# Shaping a minibinder against a ribbon-helix-helix protein

The starting design is an 85-residue minibinder that sets three helices against a ribbon-helix-helix domain protein from Alphaproteobacteria. The structures and binding effects described here all come from computation rather than measurement.

Target sequence: MRQNTEKIRKDVAAHRARQAAAGRVALNTYVPGDLVHALDQIKERRGVPGRAPLIEEALRLLIEKETRA

Starting design: SDREFKRAVRKFNRQIKDAKTEKQANETIDGMIPLWEALLALSDAAKRNGASKAIIRMYEDRIETMNNLLSKAFKKLAAIKAASQ

This is the structural model for those sequences.
């Protein structure tokens, strides 16, 4: 069990390194909890595995609005 | 709860099976990591706090399940990459 976890730790670290090399960055901030709750409800309704695709969509929409308005 | 964990496992298994692109596989991996890290932290805390052997075994079994899911997802990603070569 502990050896299996250590292999997975290495695989997760390598995954994170590949994401960073591809230009992805961590987004570390605090937001109102009710927004996160609503986002999680959308996540479950759409069946996506996590918050990141929804956050990316929201950021792209905001940026598009501000650059095309 | 055990019911919620089993539901999450079924969802992740389906997402791994259905992934067709590197983006989808990466998103699935990213979705599993928080639960895996939370279980590691809960197991460590249970041991520090002298929880029963049954509780510690429960967390260790869930960690093993998530290790197997992550291994499966990484293999799926590799297969998708190989098919795109």
């Amino acid at each position: 069990m502990r050896q299996n976890t250590e292999k997975i730790r290495k695989d997760v670290a390598a995954h994170r390194a590949r994401q960073a090399a591809a230009g992805r960055v961590a987004l570390n901030t605090y937001v109102p909890g009710d927004l996160v709750h609503a986002l999680d409800q959308i996540k479950e309704r759409r069946g996506v595995p996590g918050r990141a695709p929804l956050i990316e969509e929201a950021l792209r929409l905001l940026i598009e609005k501000e650059t095309r308005a | 709860s055990d019911r919620e964990f089993k539901r999450a496992v079924r969802k992740f298994n389906r997402q791994i099976k259905d992934a067709k692109t590197e983006k989808q596989a990466n998103e699935t991996i990213d979705g599993m990591i928080p639960l895996w890290e939370a279980l590691l932290a809960l197991s460590d805390a249970a041991k520090r706090n002298g929880a029963s052997k049954a509780i510690i075994r429960m967390y260790e079994d869930r960690i093993e399940t998530m290790n197997n899911l992550l291994s499966k997802a990484f293999k799926k990603l590799a297969a998708i990459k190989a098919a795109s070569q």

Binder helices 2 and 3 lie along the target's N-terminal helix, covering its Ile8, Val12 and His15. Binder helix 1 reaches target Glu44 and the nearby loop from Gly47 to Gly50. Each candidate is made from, and compared with, the best design so far, called the parent sequence.

## The target's N-terminal helix

Q: Is N67F predicted to improve on the parent sequence?

A: No, it is a large step backward. Binder Asn67, on helix 3, hydrogen-bonds to target Thr5 and rests against Asn4 and Ile8. With phenylalanine there, the binder cannot be placed reliably. The ring cannot make that hydrogen bond and may be too bulky for the site.

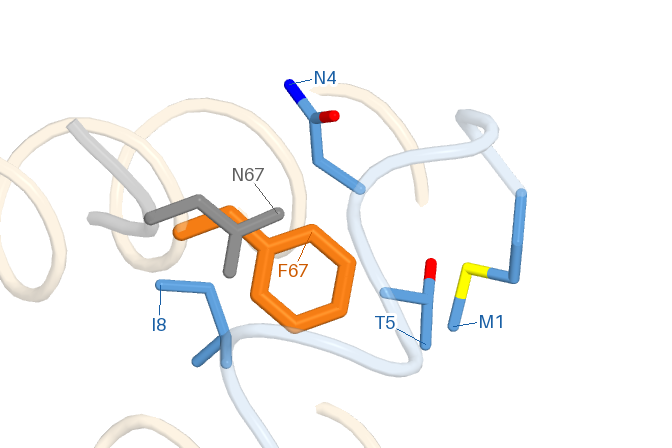
N67F is shown with the old side chain in gray, the new one in orange, and target Met1, Asn4, Thr5 and Ile8 in blue. Each close-up shows one of several predicted models, with close polar atoms joined by dashes; the text follows the consensus of the predictions, so the two can differ.

Q: Is the candidate with R57F and F74Y predicted to bind more strongly?

A: No, it appears to bind far more weakly. On binder helix 3, Phe74 covers target Asp11, Val12 and His15. Tyr74 hydrogen-bonds to the Asp11 backbone but leaves Val12, while binder position 57 loses a faint touch on target Met1. Elsewhere, binder Gln15 loses its hydrogen bond to target Gly47, though binder Glu27 and Asp30 gain contacts. A hydroxyl may suit the nonpolar patch poorly, but neither change is tested alone.

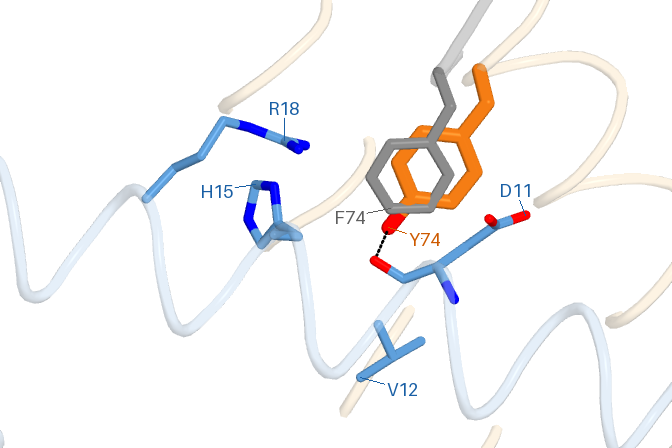
F74Y is shown beside target Asp11, Val12, His15 and Arg18.

## The Pro49 loop and the target's N-terminus

Q: Does predicted binding go down after K11Y?

A: No, it stays level. Binder Lys11, on helix 1, forms a salt bridge with target Glu44. Tyrosine instead lies along target Gly47, Val48 and Pro49, hydrogen-bonding to the backbone of the first two. The trade seems even, and the parent sequence keeps lysine.

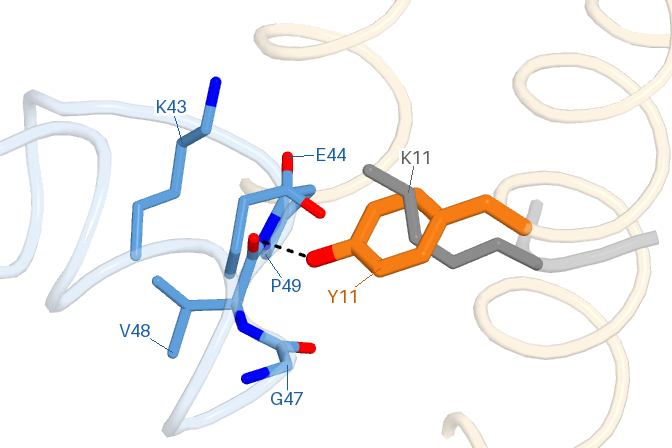
K11Y is shown with target Lys43, Glu44, Gly47, Val48 and Pro49.

Q: Does E64S make the modelled association less stable?

A: No, stability is about the same. Glutamate and serine at this helix 3 position both touch target Met1, so the longer side chain seems to add little in this pose. Binder Glu64 stays.

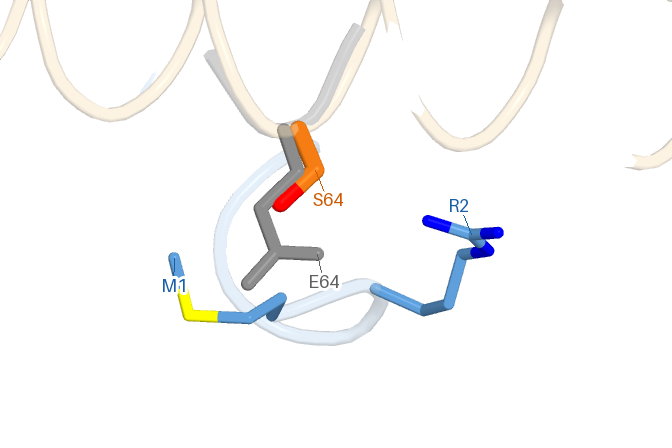
E64S is shown near target Met1 and Arg2.

Q: Are E27D and G31A together predicted to improve on the parent sequence?

A: Yes, they are an improvement, and both carry forward. On binder helix 2, Asp27 keeps the contact with target Pro53 and adds Pro49. Binder Gly31 only grazes the loop, whereas Ala31 rests on Pro49. Binder Asp30 also gains a hydrogen bond to target Gln19. Alanine's methyl group plausibly fills a small gap and steadies the helix, but the credit belongs to the pair.

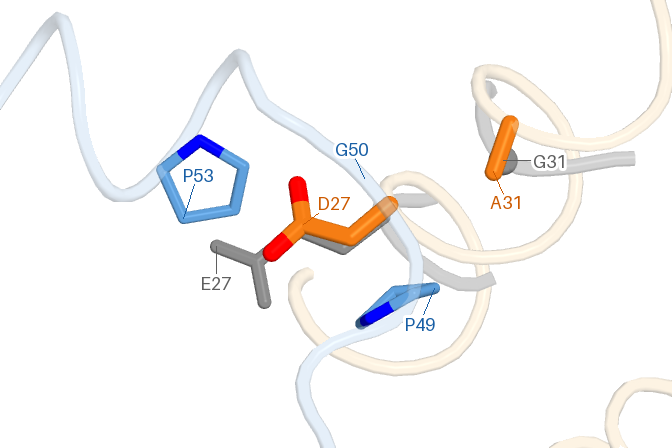
E27D and G31A are shown with target Pro49, Gly50 and Pro53.

Q: Is the candidate with F12W and A31K expected to bind more strongly?

A: No, it is predicted to bind far more weakly. In the parent sequence, binder Ala31 sits against target Pro49, which Phe12 on binder helix 1 just brushes. The candidate yields no trustworthy pose, so its contacts are unknown. Both side chains grow, and either could crowd the loop.

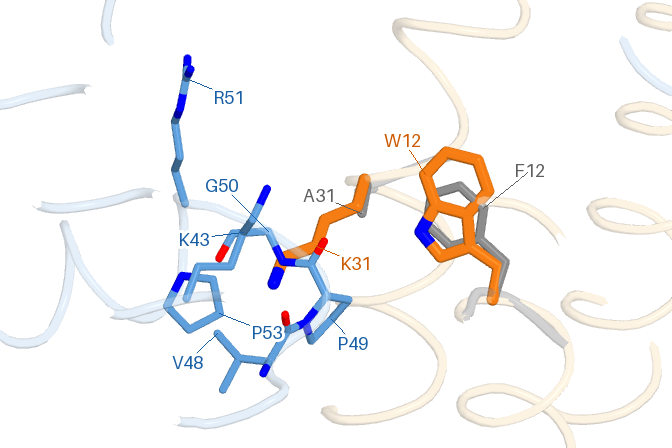
A31K and F12W are laid onto the earlier design's pose, near target Val48, Pro49, Gly50 and Arg51.

Q: Does computed binding drop after M32L?

A: No, it holds level. Neither side chain at this helix 2 position keeps in touch with the target. Binder Asn26 loses its contact with target His15 at no evident cost, and binder Met32 stays.

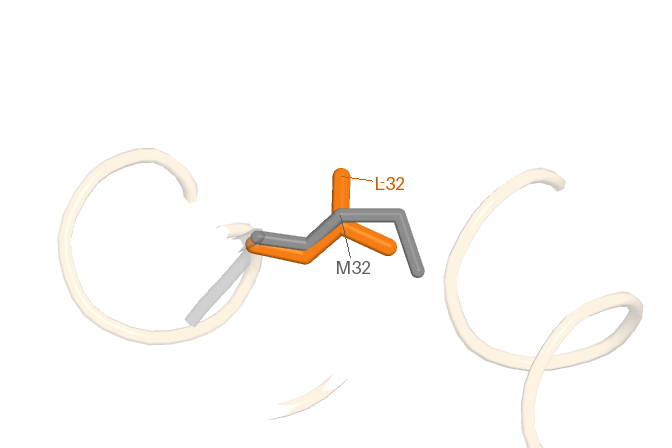
M32L is shown with no target residue close enough to draw.

Q: Does Q15F make the predicted association less stable?

A: No, it becomes more stable, and Phe15 joins the parent sequence. Binder Gln15, on helix 1, by now touches only target Pro49, while phenylalanine spreads across Gly47, Val48 and Pro49. A flat, nonpolar ring probably suits this stretch of backbone and nonpolar side chains. The gain comes even though binder Asp27 slips off Pro49.

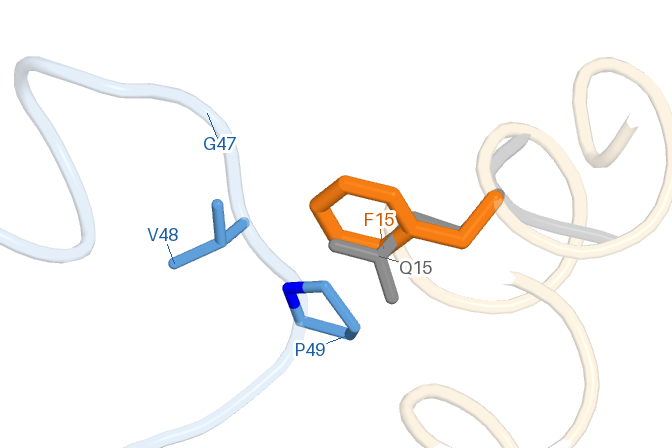
Q15F is shown beside target Gly47, Val48 and Pro49.

Q: Is F15L with N67K predicted to be an improvement?

A: No, it is a large step backward. Binder Leu15 reaches only Pro49 of the target loop, and binder Thr28 loses its own contact there. Binder Lys67 still hydrogen-bonds to target Thr5 and touches Ile8, but lacks the bond that Asn67 now makes to the target's Gln3 backbone. Binder Lys11 also comes near the like-charged target Lys43. Losses at both sites may contribute.

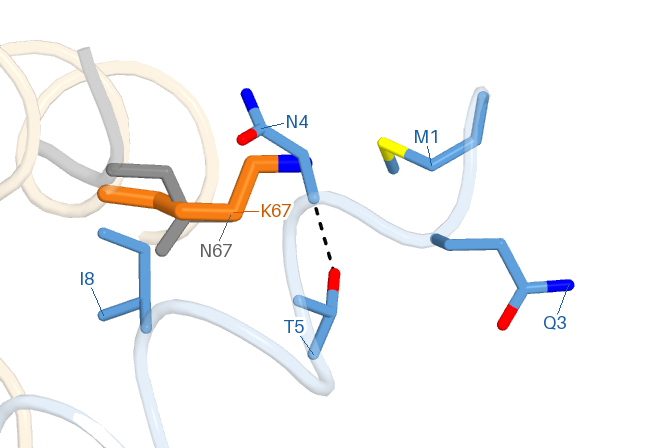
N67K is shown with target Met1, Gln3, Asn4, Thr5 and Ile8.

Q: Is the candidate with F15L and E37Q predicted to bind more strongly?

A: No, it appears to bind more weakly. Binder Leu15 again gives up target Gly47 and Val48, and binder Thr28 again leaves Pro49. On binder helix 2, Gln37 turns a salt bridge with target Arg16 into a hydrogen bond. A new bridge from binder Lys23 to target Glu56 does not make up the difference. Since this candidate shares F15L with the previous one, its smaller setback suggests that N67K costs more than E37Q.

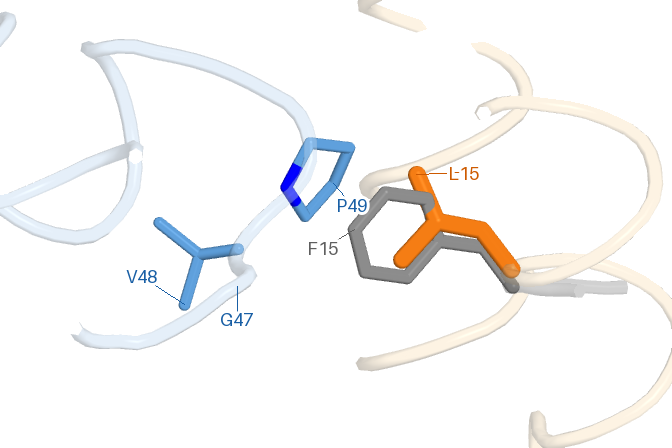
F15L is shown beside target Gly47, Val48 and Pro49.

## Along the binder's three helices

Q: Does predicted binding go down with R57K and I63V?

A: No, it stays level. On binder helix 3, position 57 has no lasting target contact before or after, and position 63 only skims target Thr5 either way. These conservative changes seem to leave the interface alone, and neither is kept.

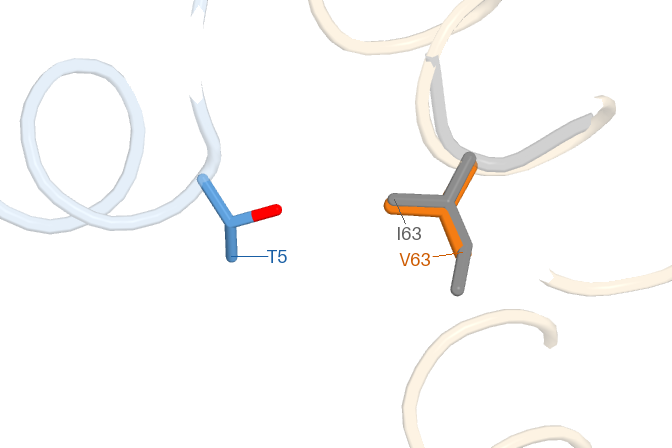
I63V is shown near target Thr5.

Q: Do A41P and S84A make the modelled association less stable?

A: No, stability is about the same. Binder positions 41, on helix 2, and 84, on helix 3, hold no steady contact with the target in either form. Proline usually strains a helix, and the contacts do not explain its tolerance here. The parent sequence stands.

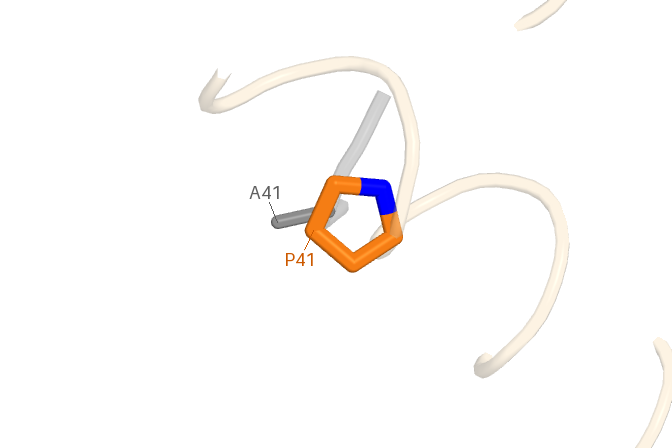
A41P is shown with no target residue in drawing range.

Q: Are V9A and S84A predicted to improve on the parent sequence?

A: No, the result is roughly equal. Binder position 9, on helix 1, does not engage the target before or after, and nor does position 84, which probably explains the tie. Neither change carries forward.

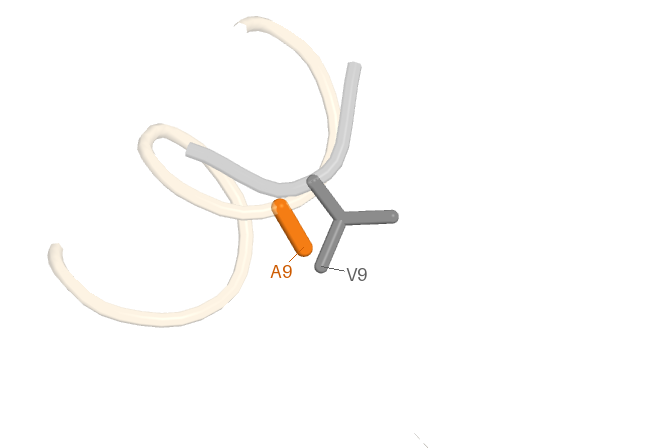
V9A is shown without any target residue near enough to include.

Q: Is the N13T candidate expected to bind more strongly?

A: No, it appears comparable. Neither asparagine nor threonine at this helix 1 position makes a lasting target contact. Binder Asn67 picks up target Asn4 without evident benefit, and binder Asn13 stays.

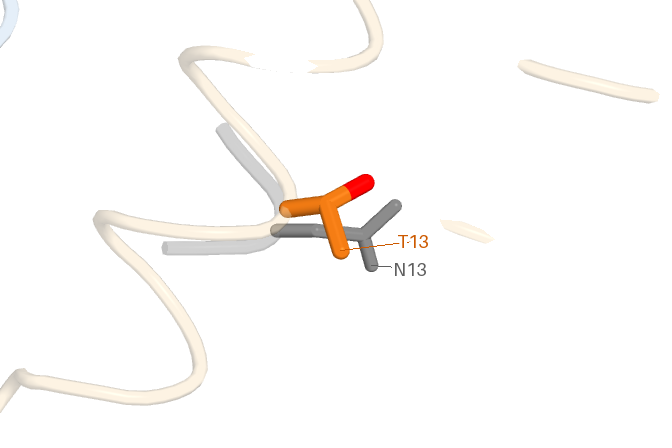
N13T is shown with no target residue close enough to appear.

## The Ile8–Val12 patch and the target's charged side chains

Q: Does predicted binding go down after W36M?

A: Yes, it falls steeply. Binder Trp36, on helix 2, spans target Ile8, Arg9 and Val12, whereas methionine only grazes Ile8. As the sole change, it isolates the value of tryptophan. The broad, rigid ring likely covers neighboring turns of the target helix in a way that a slim, flexible chain cannot.

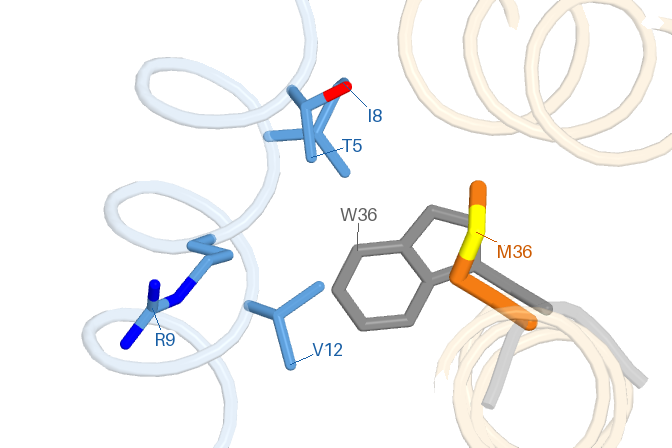
W36M is shown with target Thr5, Ile8, Arg9 and Val12.

Q: Do D27V and E64A make the computed association less stable?

A: Yes, it becomes less stable. Binder Val27 keeps target Pro53 and adds Pro49, but binder Ala64 loses the salt bridge that Glu64 now forms with target Arg2. That loss may matter, since the harmless E64S was made in a parent sequence without the bridge. Removing the acid at position 27 could also be responsible.

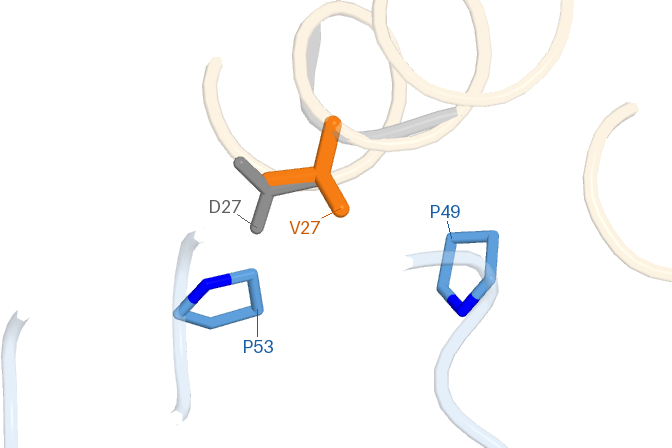
D27V is shown beside target Pro49 and Pro53.

Q: Is K11F with E37I predicted to improve on the parent sequence?

A: No, it is a step backward. Binder Lys11 and Glu37 form salt bridges with target Glu44 and Arg16, and their nonpolar replacements hardly reach those partners. K11Y gives up the Glu44 bridge without penalty, but tyrosine gains loop contacts and hydrogen bonds that Phe11 lacks. Uncompensated loss of charge pairing is a plausible cause, with each change's share unknown.

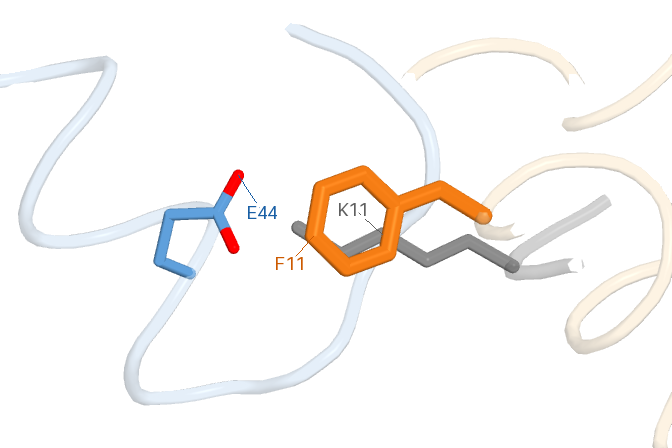
K11F is shown near target Glu44.

## The whole interface

The best design overall carries Q15F, E27D and G31A, and it is predicted to bind far better than the starting design.

Final design: SDREFKRAVRKFNRFIKDAKTEKQANDTIDAMIPLWEALLALSDAAKRNGASKAIIRMYEDRIETMNNLLSKAFKKLAAIKAASQ

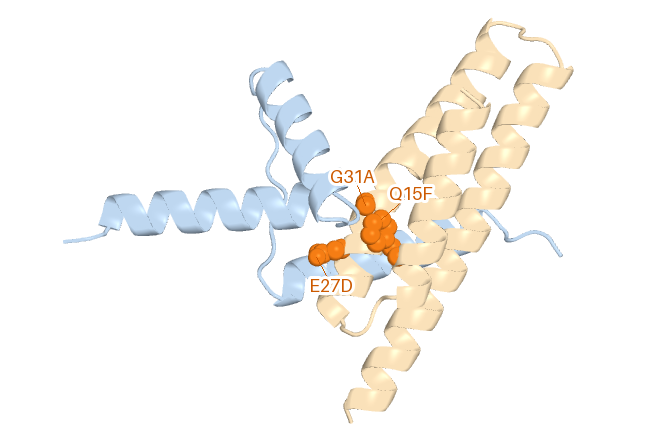
The final complex is shown with the target in pale blue, the binder in pale orange, and the side chains changed by Q15F, E27D and G31A as orange spheres.

Along the target's N-terminal helix, the predictions favor broad aromatic side chains over Ile8 and Val12. The clearest case is binder Trp36, where methionine falls far short. Binder Phe74 also looks worth keeping, though its evidence comes from a paired change. Near target Gln3 and Thr5, they favor a compact hydrogen-bonding residue, binder Asn67, over phenylalanine and probably lysine.

At the target's Pro49 loop, they favor an aromatic ring at binder position 15, along with the pairing of a small Ala31 and a short, acidic Asp27. Enlarging positions 12 and 31 together is best avoided.

Less firmly, they favor keeping binder Glu37 and Glu64 opposite target Arg16 and Arg2. Binder position 11 accepts either lysine, for target Glu44, or tyrosine, for the loop backbone. Changes away from the contact surface bring no predicted gain, and candidates that swap salt-bridging residues for purely nonpolar ones fare worse.